Designing a nanobody against a copper-binding protein from Erythrobacter aureus

The site on this target, a copper-binding protein from Erythrobacter aureus, mixes hydrophobic side chains with arginines, lysines and other polar groups, mostly on strands and loops. A binder has to cover the greasy parts without stripping water from polar groups that it cannot pair. Every structure and outcome here is a computer prediction, and none is a measurement.

The target sequence, which may be one domain of the protein: MTNARRFSPIFVATVTPASIATGTAKNGNDYAKMQGATVQQDGKADKTMTVMAFGDQHAEVADHLIEGQPVDLAVQYDGGSLKVIGLPRAKAA

The starting nanobody, of 119 residues: EVQLLESGGGLVQPGGSLRLSCAASGRISGVHIMAWFRQAPGKERELVSEIDNDDTAEYADSVKGRFTISRDNSKNTLYLQMNSLKPEDTAVYYCNALEVTTSGQEDYWGQGTLVTVSS

This is the structural model for those sequences.
Amino acid sequence: MTNARRFSPIFVATVTPASIATGTAKNGNDYAKMQGATVQQDGKADKTMTVMAFGDQHAEVADHLIEGQPVDLAVQYDGGSLKVIGLPRAKAA
Amino acid sequence: EVQLLESGGGLVQPGGSLRLSCAASGRISGVHIMAWFRQAPGKERELVSEIDNDDTAEYADSVKGRFTISRDNSKNTLYLQMNSLKPEDTAVYYCNALEVTTSGQEDYWGQGTLVTVSS
Repeated sequence: MTNARRFSPIFVATVTPASIATGTAKNGNDYAKMQGATVQQDGKADKTMTVMAFGDQHAEVADHLIEGQPVDLAVQYDGGSLKVIGLPRAKAA
Repeated sequence: EVQLLESGGGLVQPGGSLRLSCAASGRISGVHIMAWFRQAPGKERELVSEIDNDDTAEYADSVKGRFTISRDNSKNTLYLQMNSLKPEDTAVYYCNALEVTTSGQEDYWGQGTLVTVSS
């Protein structure tokens, strides 16, 4: 990392879902689709984006996804939407 | 924190193959990306390949089609399958783990394993 860049950056964003659609893909993976979610990132203007969580990442974050309630997620860009990579580790209070 | 230990390096002839392993231990459930870096003598460390928690892999152009990154979550082990090795692949290979926190990113590094490709 120190002398080389990552191919696809991962970052933390505060995501507030507007709606949450859930289902099971053909491969058996459960998913959540958060269309129209408010995405907040330090130092950047808020954005409205689709945020997707699949499979194990969906299972990890599912209990934290509540319409209208902000949640911190580790995310990565995926073709104009965000893909959930997991929960970020909280810093000690 | 997270401890990483590489193995599988050695001396191999051009055109040969090696499989590197990286055993991860400690607080590994928080790791978001794992990667292989390498550093050839006299050169800067460079990213070779990375894999995220969704098993999406990316590769440096110089190794595409020859190297394959993978992992086995049941064994907490990251792999790099290296085929069609060239003298230019000679380097110390380092395992890397990246964790995203609410305040930033944290990197963890192994000690490295030497790969020498020479006739």

Numbering runs sequentially along each chain and follows no antibody scheme. Each round makes its swaps in the template, the best nanobody so far. The first template is the starting design, which has no reliably predicted position on the target.

Problem 1. Would E58R, in CDR2, disrupt binding to the target?

Solution. No, it greatly enhances predicted binding. The nanobody now takes up a definite position, with its R58 lying against target F7 and hydrogen bonding to target S8. Arginine offers a long stem for an aromatic ring to rest on and a tip that donates hydrogen bonds, which probably suits this loop better than glutamate does. E58R is carried forward in the template.

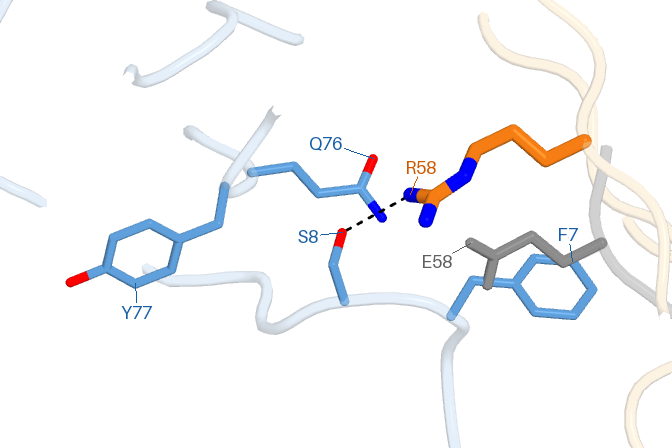
E58R with target F7, S8, Q76 and Y77; in close-ups the old side chain is gray, the new one orange and the target's residues blue. In every panel, a dashed line is a polar contact in that particular model; the text goes by what most predictions agree on, which may be fewer bonds.

Problem 2. Does binding rise after V100I/T101I, in CDR3?

Solution. No, predicted binding falls steeply. Binder I100 keeps valine's contact with target A74 and its backbone hydrogen bond to target R89, and also reaches target I10 and V12. Binder I101 stays against target R89 and adds target K91. Meanwhile, binder G30 loses its hydrogen bond to target R89, binder H32 leaves target G86 and R89, and binder R27 brings its like charge close to that arginine. The extra bulk may unsettle CDR1, though neither swap can be blamed alone. The template stays.

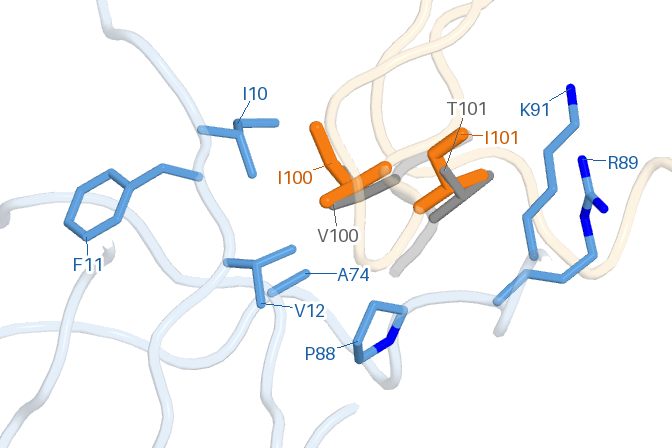
V100I/T101I with target I10, V12, A74, R89 and K91.

Problem 3. Is binding worse or better with N53Y/E106Q?

Solution. Far worse in the prediction, which no longer places the nanobody reliably. In the template, N53 in CDR2 only grazes target D56 and Q57, and E106 in CDR3 only grazes target K91. Such faint contacts do not explain the loss, and the added ring cannot be separated from the removed charge. Both swaps are dropped.

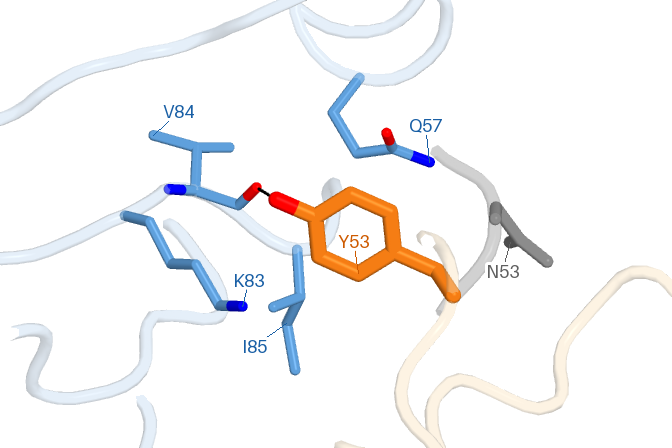
N53Y with target Q57, K83, V84 and I85.

Problem 4. Would H32D, in CDR1, disrupt binding?

Solution. Yes, modelled binding is severely disrupted. Binder H32 nestles among target A74, I85, G86 and R89 and hydrogen bonds to the backbone of target L87. With aspartate, no dependable complex emerges. A short, charged side chain probably fills this largely nonpolar spot poorly and is costly to take out of water. The template keeps histidine.

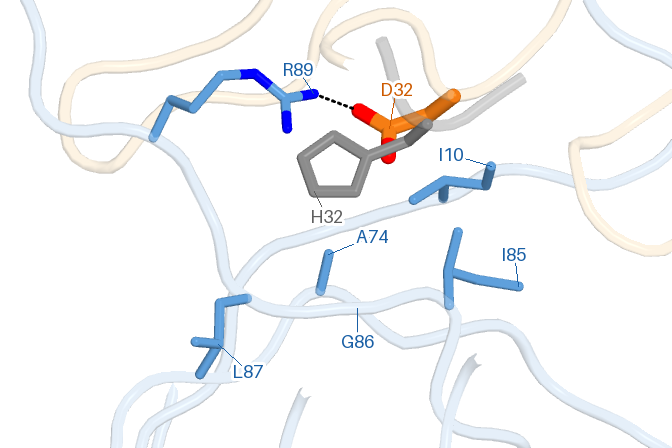
H32D with target A74, I85, G86, L87 and R89.

Problem 5. Does binding rise after V100E?

Solution. No, computed binding falls sharply, and the nanobody's position becomes uncertain. Binder V100 rests on target A74 while its backbone pairs with that of target R89. Glutamate would bring a charge onto a hydrophobic strand surface, a penalty that the nearby arginine apparently does not repay. Valine stays.

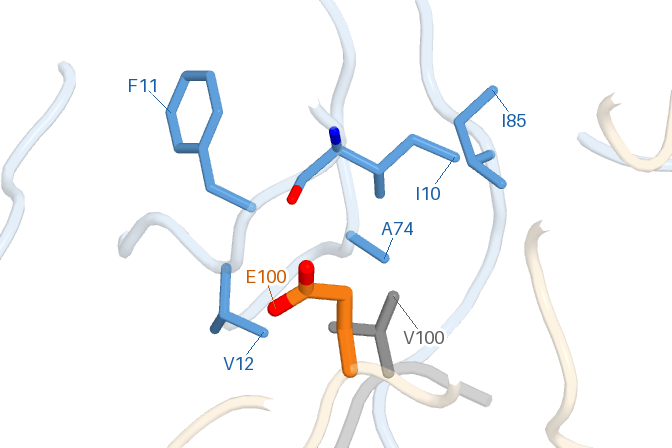
V100E with target I10, V12, A74 and I85.

Problem 6. Is binding worse or better with D54L, in CDR2?

Solution. It is predicted to be much worse. Binder D54 hydrogen bonds to target N29, forms a salt bridge with target K83 and touches target F54 and Q57. Leucine lies against target F54, G55 and Q57 but makes no polar bonds. Nonpolar contact alone seems a poor substitute for hydrogen bonding here, and the swap is discarded.

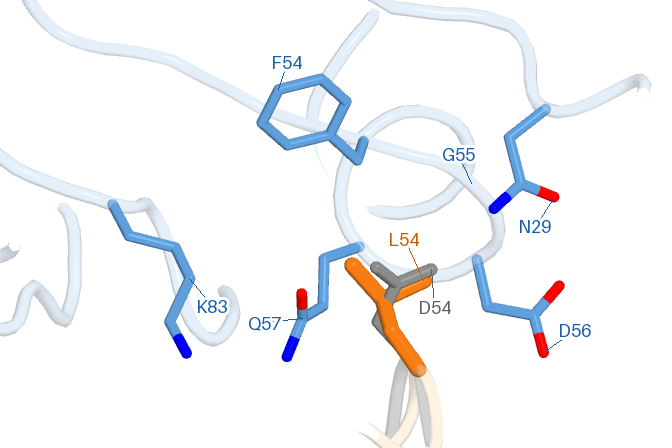
D54L with target N29, F54, G55, Q57 and K83.

Problem 7. Would E106L disrupt binding?

Solution. Yes, predicted binding suffers badly, and no convincing complex remains. Binder E106 only brushes target K91, so direct contact does not account for so large an effect. Its negative charge may help at a distance on this basic surface, or may help shape CDR3. The template is unchanged.

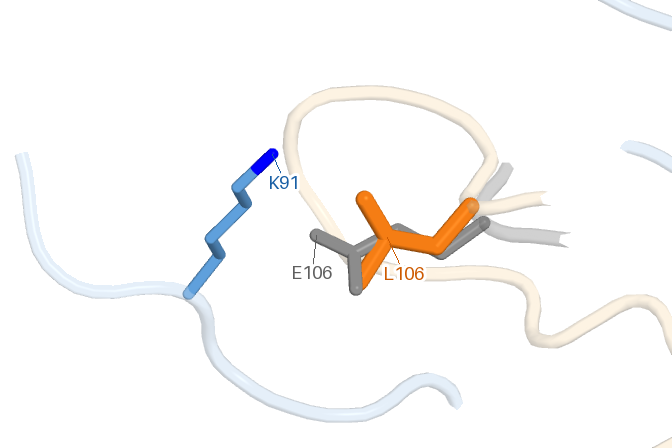
E106L with target K91.

Problem 8. Does binding rise after T101N?

Solution. No, it is expected to fall a long way. Binder T101 leans on target R89, whereas the asparagine variant has no trustworthy placement. Threonine branches close to the backbone and favors an extended chain, so it may hold its neighbors ready for their backbone bonds to target R89. Isoleucine branches too, yet is part of the losing pair in round 2, so small size or the hydroxyl may also count. Threonine stays.

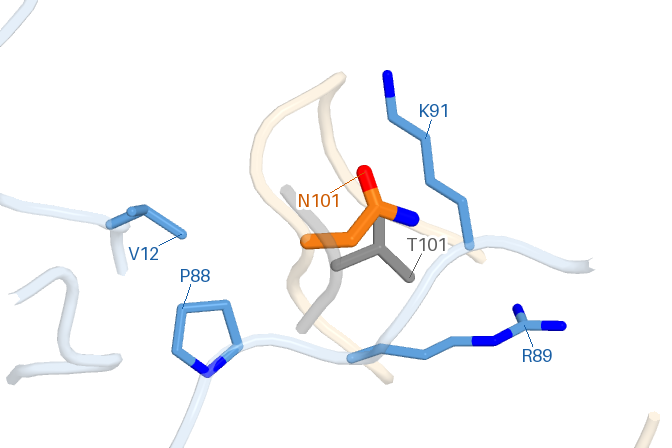
T101N with target V12, P88, R89 and K91.

Problem 9. Is binding worse or better with Y59F, in CDR2?

Solution. Worse, according to the prediction. Either ring only skims target F7, and the differences appear elsewhere. Binder E99 gains a salt bridge with target R89, but binder G30 and H32 let go of that arginine and binder R27 moves against it. The local contacts do not explain why removing a hydroxyl has this effect. Tyrosine is retained.

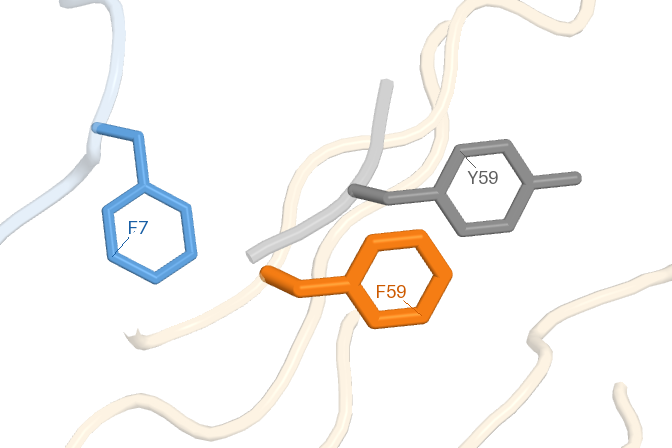
Y59F with target F7.

Problem 10. Would T102L, in CDR3, disrupt binding?

Solution. Yes, computed binding is strongly disrupted. Leucine preserves threonine's backbone hydrogen bond with target R89 and adds contact with target D72, P88 and A90. However, binder G30 again loses its bond to target R89, binder H32 leaves target G86 and R89, and binder R27 approaches the arginine. As in round 2, added bulk in CDR3 seems to come at the expense of CDR1. The swap is dropped.

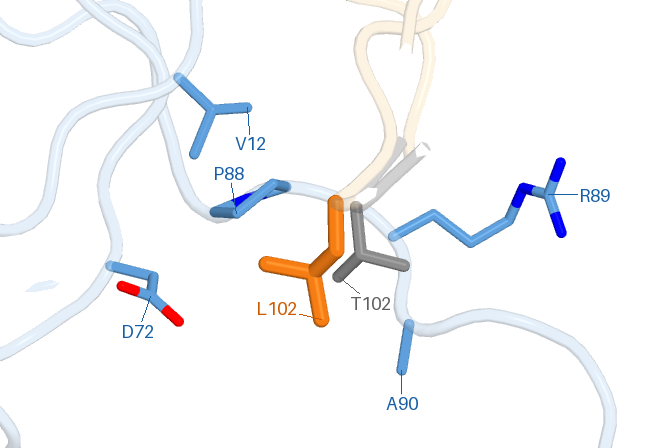
T102L with target D72, P88, R89 and A90.

Problem 11. Does binding rise after E106A?

Solution. No, modelled binding drops heavily. Binder E106 has just a glancing contact with target K91, yet with alanine the nanobody cannot be placed with any assurance. Since small alanine fares like large leucine, the missing acidic group is a likelier cause than crowding. The template stands.

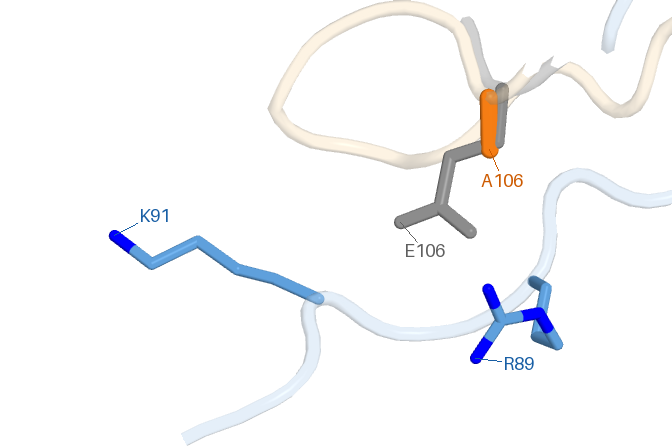
E106A with target R89 and K91.

Problem 12. Is binding worse or better with N53H?

Solution. Predicted binding is far worse, with no reliable arrangement of the two proteins. Binder N53 scarcely meets target D56 and Q57, so lost contacts explain little. Together with round 3, this suggests that a ring fits poorly here, perhaps because CDR2 needs a compact residue to hold its shape. Asparagine stays.

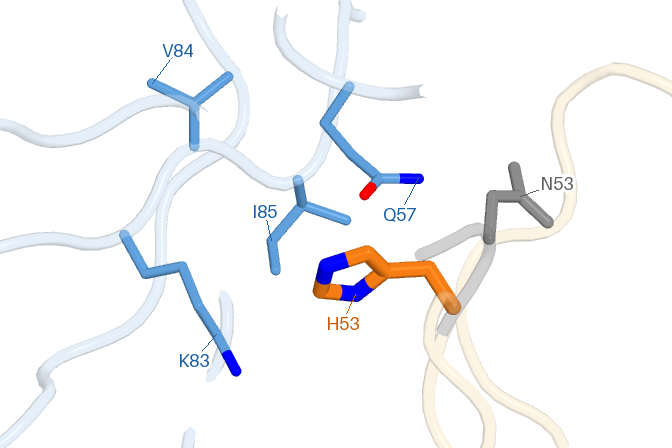
N53H with target Q57, K83, V84 and I85.

Problem 13. Would E50H, in CDR2, disrupt binding?

Solution. Yes, the predicted loss is large. Binder E50 forms a salt bridge with target R6, lies against target F7 and hydrogen bonds to target Q76. The histidine variant finds no settled position. A mostly neutral ring probably cannot replace a carboxylate that serves both an arginine and an amide. Glutamate is kept.

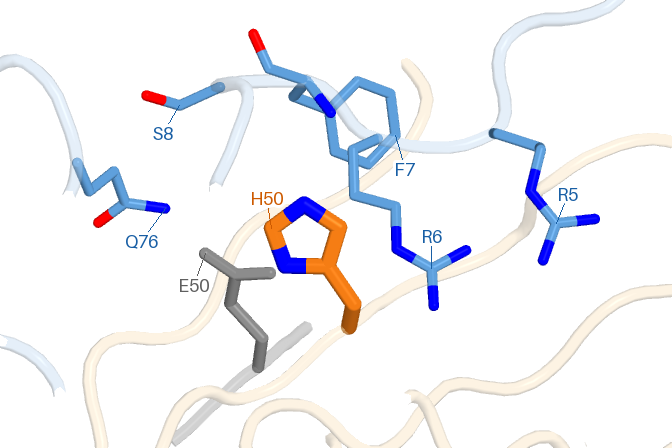
E50H with target R6, F7 and Q76.

Problem 14. Does binding rise after E50Y?

Solution. No, computed binding falls far below the template's, and the complex is again ill defined. Tyrosine could in principle stack with target R6 or F7 and hydrogen bond to target Q76, but it cannot reproduce glutamate's salt bridge. Both swaps here point to a need for negative charge, although both rings may also be too bulky. E50 remains in the template.

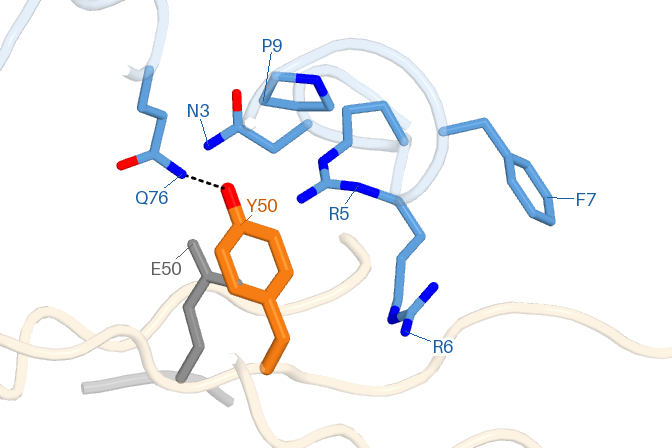
E50Y with target R5, R6, F7 and Q76.

Problem 15. Is binding worse or better with H32M?

Solution. Much worse, as modelled. Methionine still covers target A74, I85 and G86 and touches target L87, but it lacks histidine's hydrogen bond to that leucine's backbone and its contact with target R89. Binder G30, I33 and F37 lose their holds on target R89, I85 and R6 respectively, and binder R27 closes on target R89. Taken with H32D, this suggests that the spot needs both packing and a hydrogen bond donor. Histidine stays.

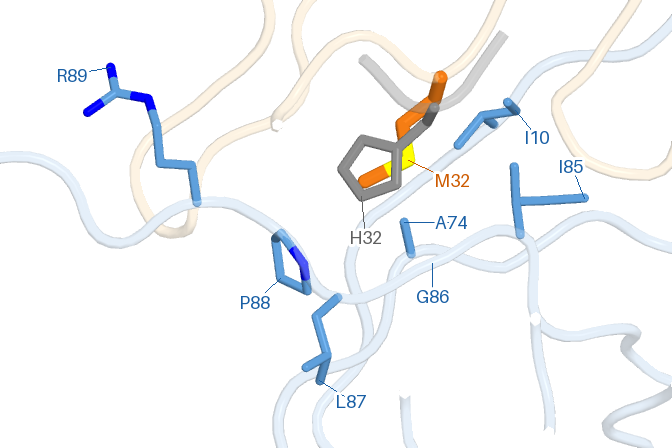
H32M with target A74, I85, G86, L87 and R89.

Problem 16. Would D54N disrupt binding?

Solution. No, it enhances predicted binding. Aspartate's contacts, including the salt bridge with target K83 and the hydrogen bond to target N29, give way to a hydrogen bond with the backbone of target D56. Asparagine is similar in size but neutral, and may sit more comfortably beside that acidic residue. Since leucine also removes the charge and fares badly, hydrogen bonding appears to matter more than charge here. D54N joins E58R in the template.

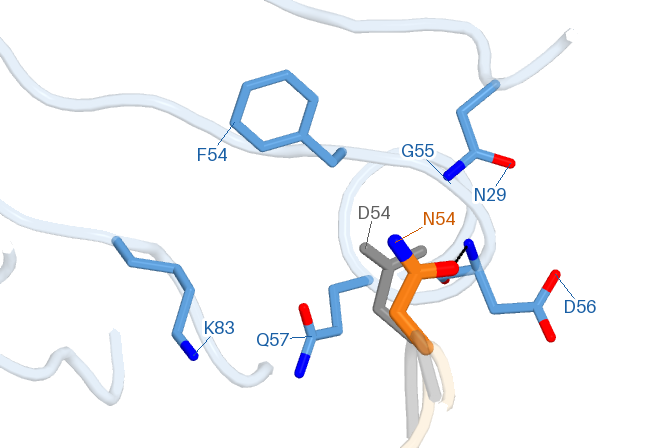
D54N with target N29, D56, Q57 and K83.

Problem 17. Does binding rise after Q105T/E106D, in CDR3?

Solution. Yes, it is predicted to rise. Binder T105 keeps glutamine's contact with target I10 but gives up the hydrogen bond to its backbone. Binder position 106 stays acidic and has no consistent target contact before or after. Elsewhere, binder V100 gains target V12, while binder T101 leaves target R89. The shorter side chains may let the loop settle differently, but neither swap can be credited alone. Both are carried forward.

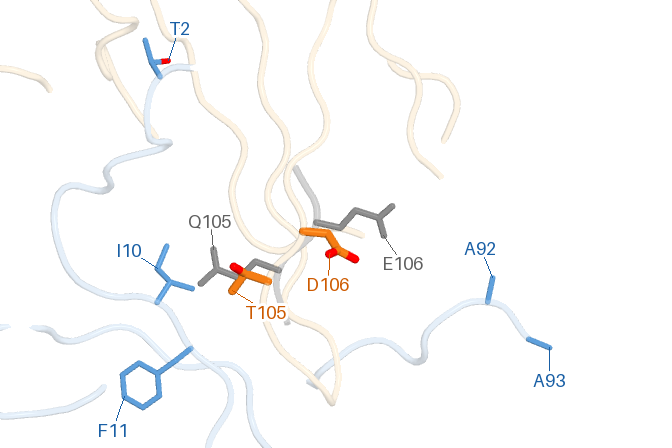
Q105T/E106D with target T2, I10, F11, A92 and A93.

The best design overall is D54N/E58R/Q105T/E106D, which has a confidently modelled interface and is predicted to bind far better than the start.

Its sequence: EVQLLESGGGLVQPGGSLRLSCAASGRISGVHIMAWFRQAPGKERELVSEIDNNDTARYADSVKGRFTISRDNSKNTLYLQMNSLKPEDTAVYYCNALEVTTSGTDDYWGQGTLVTVSS

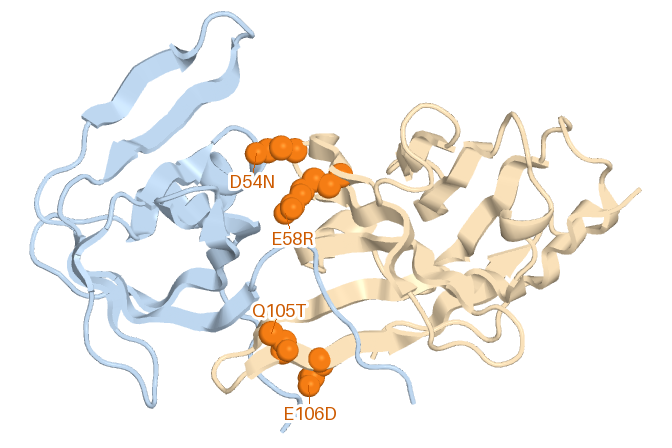
The whole final complex, with the target pale blue, the binder pale orange and the side chains of D54N/E58R/Q105T/E106D as orange spheres.

Around target R6, F7 and S8, the predictions favor a mix of charge pairing and packing. Arginine at binder position 58, meeting target F7 and S8, gives the one large gain. Binder E50 and D107 form salt bridges with target R6, while framework residues F37, L47, A60 and W109 cover the same loop. Nearby, binder D52 pairs with target K83, and binder position 54 does best with a small neutral amide.

Around target A74 and the stretch from I85 to R89, the predictions favor histidine at binder position 32, which both packs and hydrogen bonds. They also favor compact binder residues V100, T101 and T102, with the backbones of binder G30, V100 and T102 bonding to target R89. Further along CDR3, they prefer an acid at 106, best as aspartate alongside threonine at 105.

The predictions argue against rings at binder positions 50 and 53, acids at 32 and 100, nonpolar side chains at 54 and 106, and loss of the hydroxyl at 59. They also discourage extra bulk at binder positions 100 to 102, where new contacts come with a looser CDR1 and with binder R27 close to the like charge of target R89.